# A nanobody against a bacterial nucleotidyl transferase domain

The target is a bacterial polymerase nucleotidyl transferase domain-containing protein, and the binder is a nanobody, numbered sequentially along its chain. Nothing here has been assayed: the structures and all effects on binding are model predictions.

Target: MAAEKTKLIKTIDKFIKETNKRFAIKRVVLFGSFVDGRYKKYSDIDLAVVSDGFKNMNYFDRLVALGTIAWKTKTTEIEALGFTEKEYKKADDMDILGEIKKNGKIIYENTALYRRNKDSAK

Starting design: QVQLVESGGGSVQAGGSLRLSCAASGVTGGIRLMGWFRQAPGKQREFVAAIDIRLGANYYADSVKGRFTITRDNAKNTMYLQMDSLKPEDTAVYYCNAAITDPDTPEPSYWGQGTQVTVSS

The two are predicted to dock like this:
Amino acid sequence: MAAEKTKLIKTIDKFIKETNKRFAIKRVVLFGSFVDGRYKKYSDIDLAVVSDGFKNMNYFDRLVALGTIAWKTKTTEIEALGFTEKEYKKADDMDILGEIKKNGKIIYENTALYRRNKDSAK
Amino acid sequence: QVQLVESGGGSVQAGGSLRLSCAASGVTGGIRLMGWFRQAPGKQREFVAAIDIRLGANYYADSVKGRFTITRDNAKNTMYLQMDSLKPEDTAVYYCNAAITDPDTPEPSYWGQGTQVTVSS
């Protein structure tokens, strides 16, 4: 448990650091099996990355860009989706982002109050 | 290597329907997202619809919501776009796209050659 949690945090931090170089991240939300109790030992790490750097990119280009970063950083257990802040704020219950916003856990947020405490959104 | 082959394009009157197919072959195990884009003459290629294969979530451009439905046949590794209530502005070449997160593939996106859809007023 402690070793697995340390690997999870290290993997996510590595991905976020590299992603932040290209897309100024406003927020990262963990969702999927780690949040909804359907966890398996080798489950992928599902992240929603919120950044206005995605503003002029379609969903496919966002998935490719984030997947390329995961490949580059050797964090391919991360399966990341990209959204703009406008999309995140506008999300409703009828799409995947609405579900993520409702049931996910914010694990990174670029505000003065939350930058030093990644788990403050629990 | 993934190959994508579109079919089902054609000509139809406004208000009509067409069903596009995209068959994926080759090394397909890493495909995460499959979808459709379209490009009308003189315009930029635009997103139409996609399905996230792992999550089962569907995404639609606002211009096609309620008229277009994306589905996937897992057994045949084939994706469909049902296009109902077609309008002349839906006239375009429609491209299938697949996004892959497989670490052994340096090109995480694949495109079909396109299929023409023409909607007459």

The starting design gathers L33, F37, F47, A50, N97 and A99 around the target's helical F60. Binder R32 and R54 form salt bridges with target E79, and R54 also pairs with D46. In CDR2, L55 meets target F31 and A57 meets I96, while the backbone of P103 in CDR3 hydrogen-bonds to target W71.

## 1. P108Y

P108Y on the target: probable impairment. The CDR3 proline only grazes target V64, and with tyrosine the model finds no reliable pose. The loop may need proline's rigidity or lack room for a larger ring.

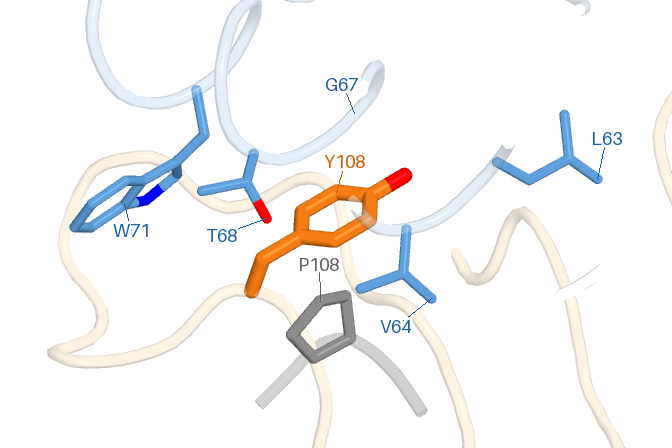
P108Y near target L63, V64 and W71, with the old side chain gray, the new one orange and target residues blue. Here and below, any dashes link polar atoms that lie close in one sampled model; the discussion ignores those that don't recur across predictions.

## 2. S109G

With S109G, the binder is expected to bind about as tightly. This CDR3 residue loses a faint contact with target V64, while binder T101 picks up target L63. The serine seems to contribute little, and the starting design stays.

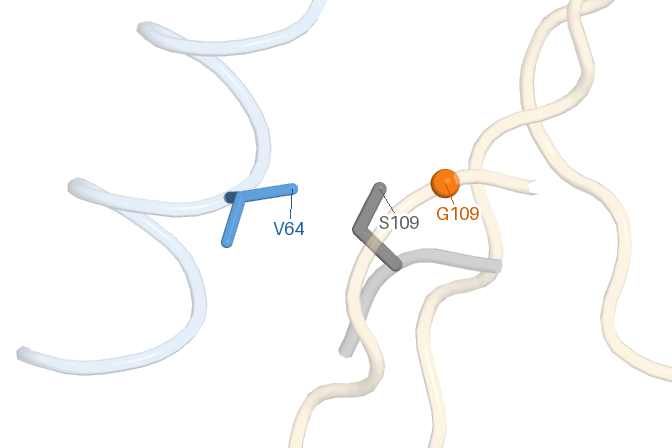
S109G beside target V64.

## 3. A57S

Under A57S, predicted binding is worse. The CDR2 alanine rests on target I96, whereas the serine variant has no dependable pose. In this setting, a hydroxyl may be a poor partner for that hydrocarbon side chain.

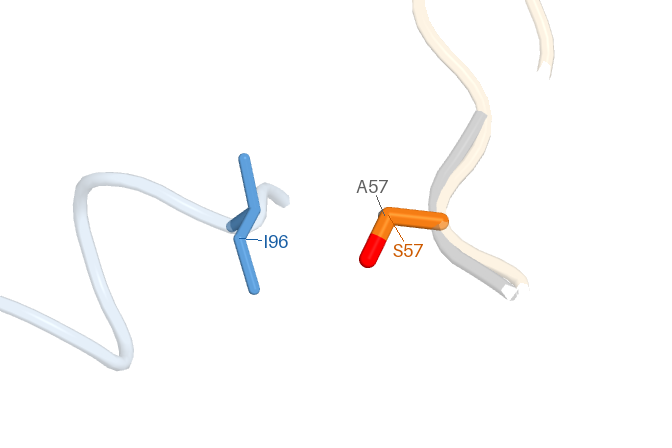
A57S near target I96, with the variant laid onto the earlier pose.

## 4. L55P

L55P on the target: likely impairment. Leucine packs against target F31, and proline leaves the placement uncertain. Its shorter reach and constrained backbone could both disturb this part of CDR2.

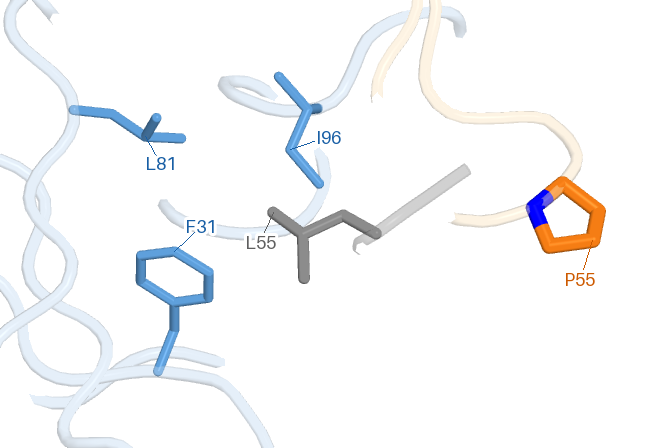
L55P near target F31, L81 and I96, with the variant superposed on the earlier pose.

## 5. P103M

With P103M, the binder is expected to hold about as well. The backbone hydrogen bond to target W71 gives way to glancing contacts with G67, T68 and W71. The exchange appears even, and proline is kept.

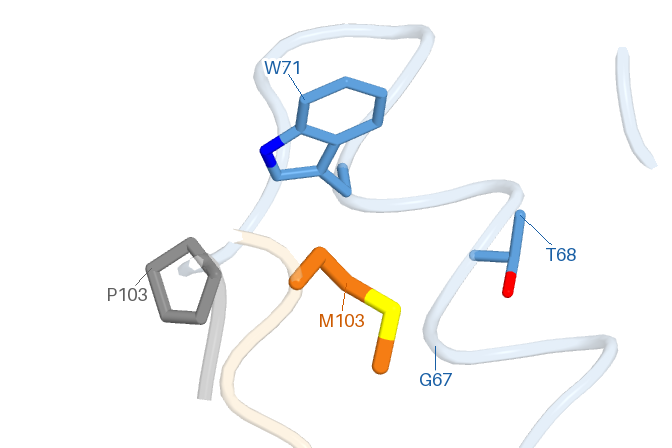
P103M near target G67, T68 and W71, with the old binder laid onto the new pose.

## 6. A99Y

Under A99Y, modelled binding is worse. Alanine in CDR3 sits against target F60, and tyrosine yields no convincing pose. The space beside F60 may be too tight for a second ring.

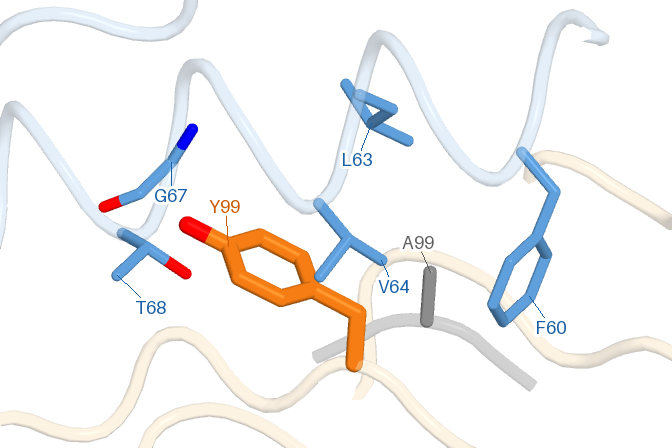
A99Y near target F60, L63 and V64.

## 7. L55F

L55F on the target: probable improvement. Where leucine meets only target F31, phenylalanine also packs against D46 and I96. A broad, flat side chain plausibly fills this site better than leucine or proline. This variant becomes the best design so far.

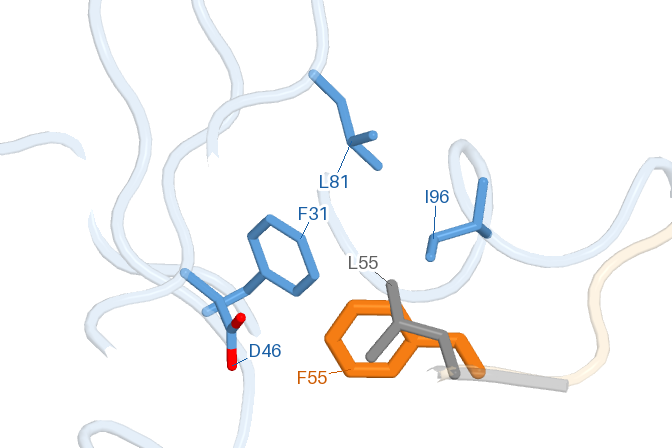
L55F among target F31, D46, L81 and I96.

## 8. T28I, N58T and A99L

With T28I, N58T and A99L, the binder is expected to bind far less tightly, and the edits are dropped. Beforehand, binder T28 has no stable contact, N58 brushes target M94 and D95, and A99 packs on target F60. Afterward, no pose is trustworthy. Crowding at position 99 would fit the A99Y result, but no single edit can be blamed.

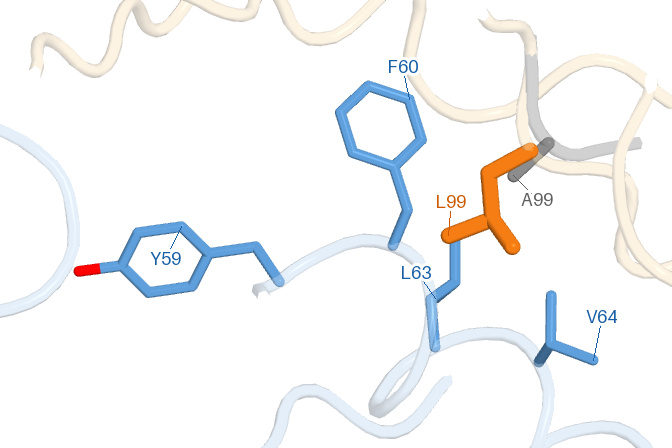
A99L near target F60 and L63, with the variant laid onto the earlier pose.

## 9. N58Y

Under N58Y, predicted binding is weaker. The CDR2 asparagine lightly touches target M94 and D95, and tyrosine leaves the complex poorly defined. Such faint contacts do not explain the loss.

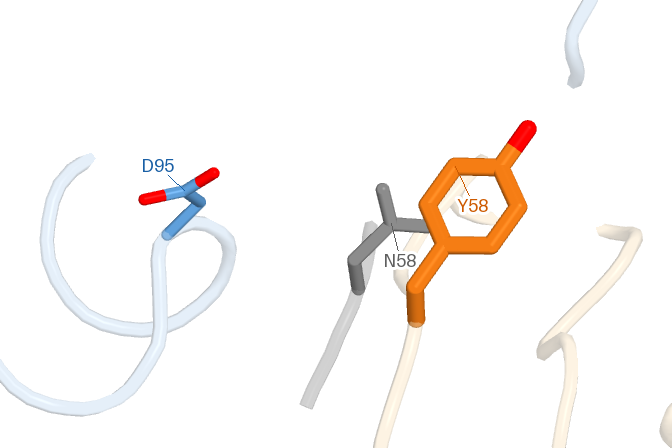
N58Y beside target D95.

## 10. L33G

L33G on the target: probable large improvement. Leucine in CDR1 packs against target Y59, F60 and L63, whereas glycine only skims the last two, and the pose shifts. Binder R32 gains a hydrogen bond to the backbone of target A80, D52 meets target L63, and R54 packs on target E79. Binder F37, F47 and A57 lose contacts with target N58, Y59 and I96, respectively.

Removing the side chain may let the nanobody settle into a better position, even at the cost of hydrophobic packing. This is now the best design so far, carrying L55F and L33G.

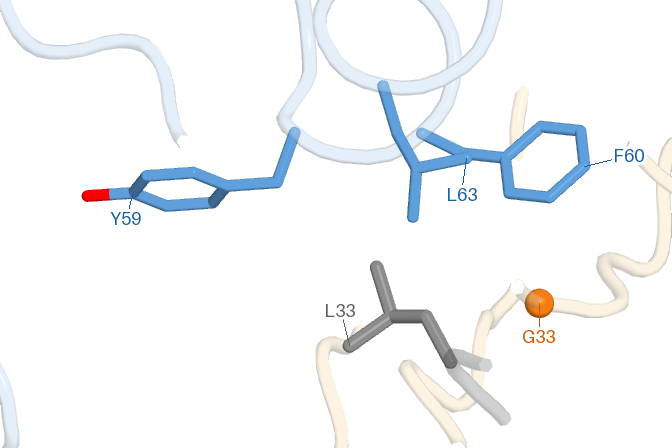
L33G opposite target Y59, F60 and L63.

## 11. P103R

With P103R, the binder is expected to bind less tightly. Arginine keeps proline's packing on target T76, hydrogen-bonds to it and pairs with E77, but loses the backbone bond to W71. Binder R54 gains a salt bridge to target E79 as R32 loses its own; A99 gains target F60 as D52 loses L63. The new polar contacts apparently fail to repay the losses.

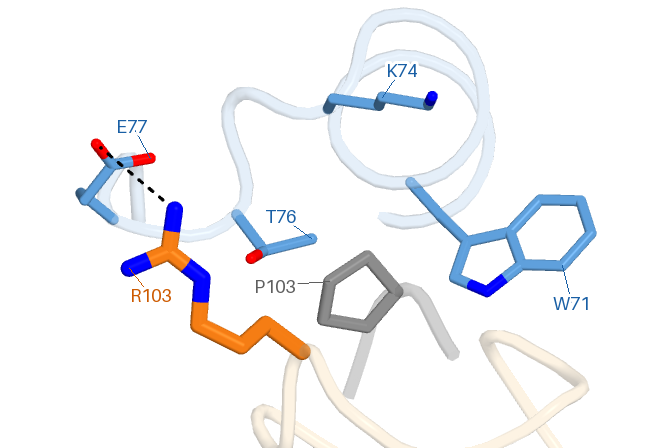
P103R near target W71, T76 and E77.

## 12. T105F

Under T105F, computed binding is worse. Both residues hydrogen-bond to target W71 through the backbone, so the ring adds no contact. Although binder A99 gains target F60, P108 loses target W71 and D52 loses L63, suggesting that the added bulk unsettles CDR3.

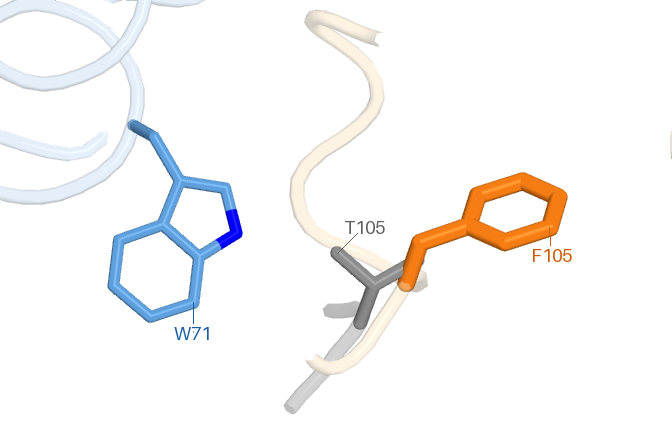
T105F beside target W71.

## 13. G33D

G33D on the target: probable severe impairment. Glycine lies just within reach of target F60 and L63, and aspartate leaves no credible pose. It likely forces both bulk and charge against a hydrophobic surface.

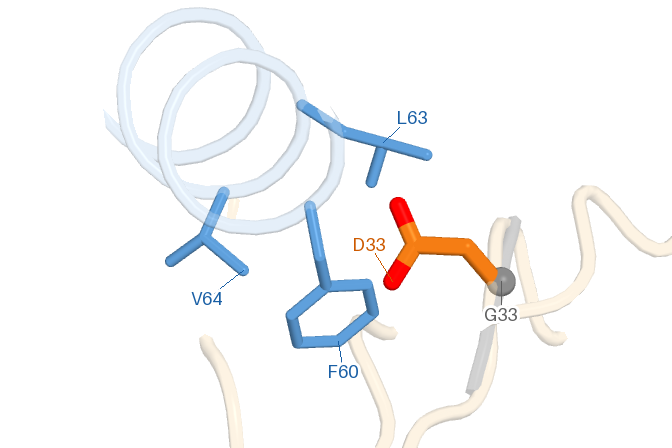
G33D near target F60, L63 and V64, with the variant superposed on the earlier pose.

## 14. A57S, E107W and S109Q

With A57S, E107W and S109Q, the binder is expected to bind more tightly. Serine 57 packs on target I96, which alanine no longer steadily reaches. In CDR3, position 107 trades a faint touch on target W71 for packing on L63, and position 109 moves from grazing target V64 to packing on F60.

Binder F47 and A50 gain target Y59, and A99 gains F60. Binder D52, P103 and T105 lose their contacts with target L63, T76 and W71, respectively. Better coverage of the hydrophobic helix may explain the result, though no edit is isolated. A57S, unfavorable alone earlier, may suit the shifted pose or simply be outweighed. All three edits enter the best design so far.

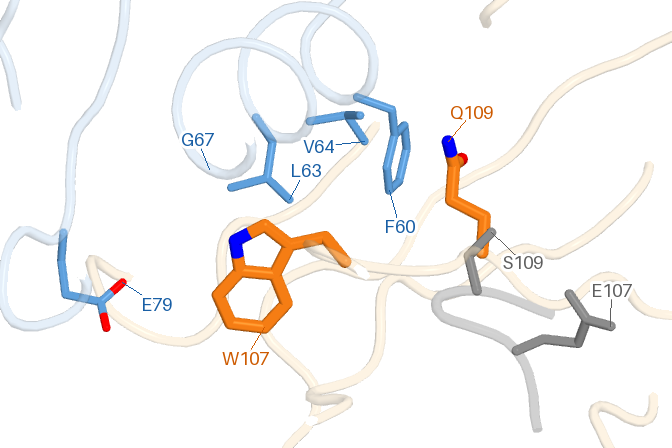
E107W and S109Q near target F60, L63 and V64, with the old binder laid onto the new pose.

## 15. R32K, G33L and N58T

Under R32K, G33L and N58T, predicted binding is far worse. Lysine keeps the salt bridge to target E79 but lacks arginine's packing on L63 and bond to the A80 backbone. Leucine 33 again packs on target Y59, F60 and L63, while binder position 58 has no stable contact either way.

Binder W107 and Q109 gain target G67 and V64, but A50 and D52 lose target Y59. The result fits a preference for glycine at 33, although the three effects cannot be separated.

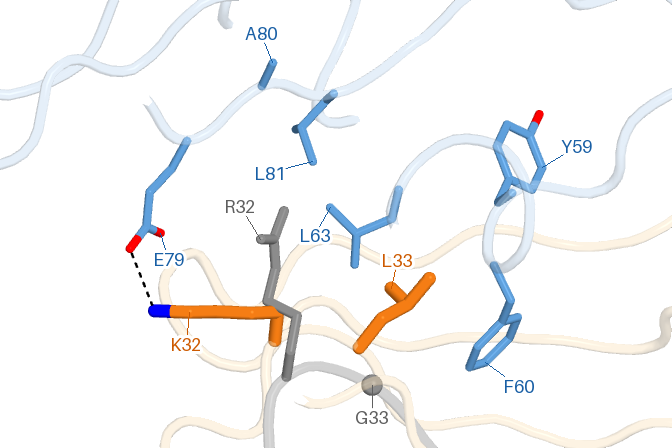
R32K and G33L near target Y59, F60, L63, E79 and A80.

## The final design

The best design overall is variant 14, carrying L33G, L55F, A57S, E107W and S109Q. Its interface is confidently modelled, and its predicted binding is far better than that of the starting design.

Final design: QVQLVESGGGSVQAGGSLRLSCAASGVTGGIRGMGWFRQAPGKQREFVAAIDIRFGSNYYADSVKGRFTITRDNAKNTMYLQMDSLKPEDTAVYYCNAAITDPDTPWPQYWGQGTQVTVSS

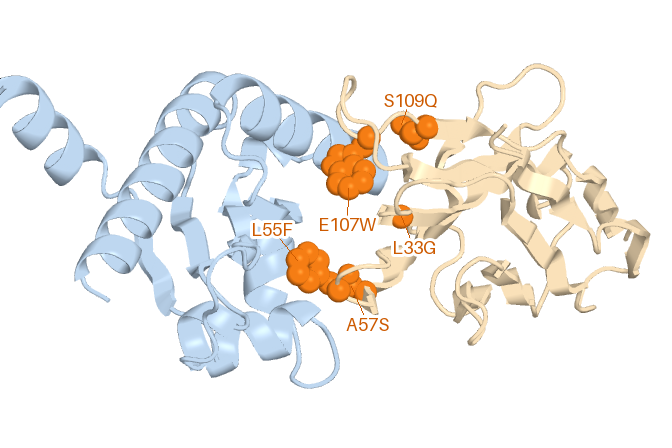
The final complex, with the target pale blue, the binder pale orange and side chains changed from the start as orange spheres.

## What this target wants from a binder

The predictions favor close coverage of the target's helical Y59, F60 and L63. Binder F37, F47, A50, N97, A99 and Q109 surround F60, with W107 on L63 and D52 hydrogen-bonded to target Y59. Binder P106 covers target G67, T68 and W71. Within this patch, small residues fare best at binder positions 33 and 99: glycine and alanine, respectively.

Beside the helix, the predictions favor an aromatic ring at binder position 55, against target F31, D46, L81 and I96. Arginines complement the nearby acids, with R32 pairing with target E79 and bonding to the A80 backbone, and R54 pairing with target D44 and D46.

The predictions disfavor leucine or aspartate at binder position 33, proline at 55, tyrosine at 58, 99 or 108, arginine at 103 and phenylalanine at 105. Added bulk or charge appears useful only where the surrounding fit can accommodate it.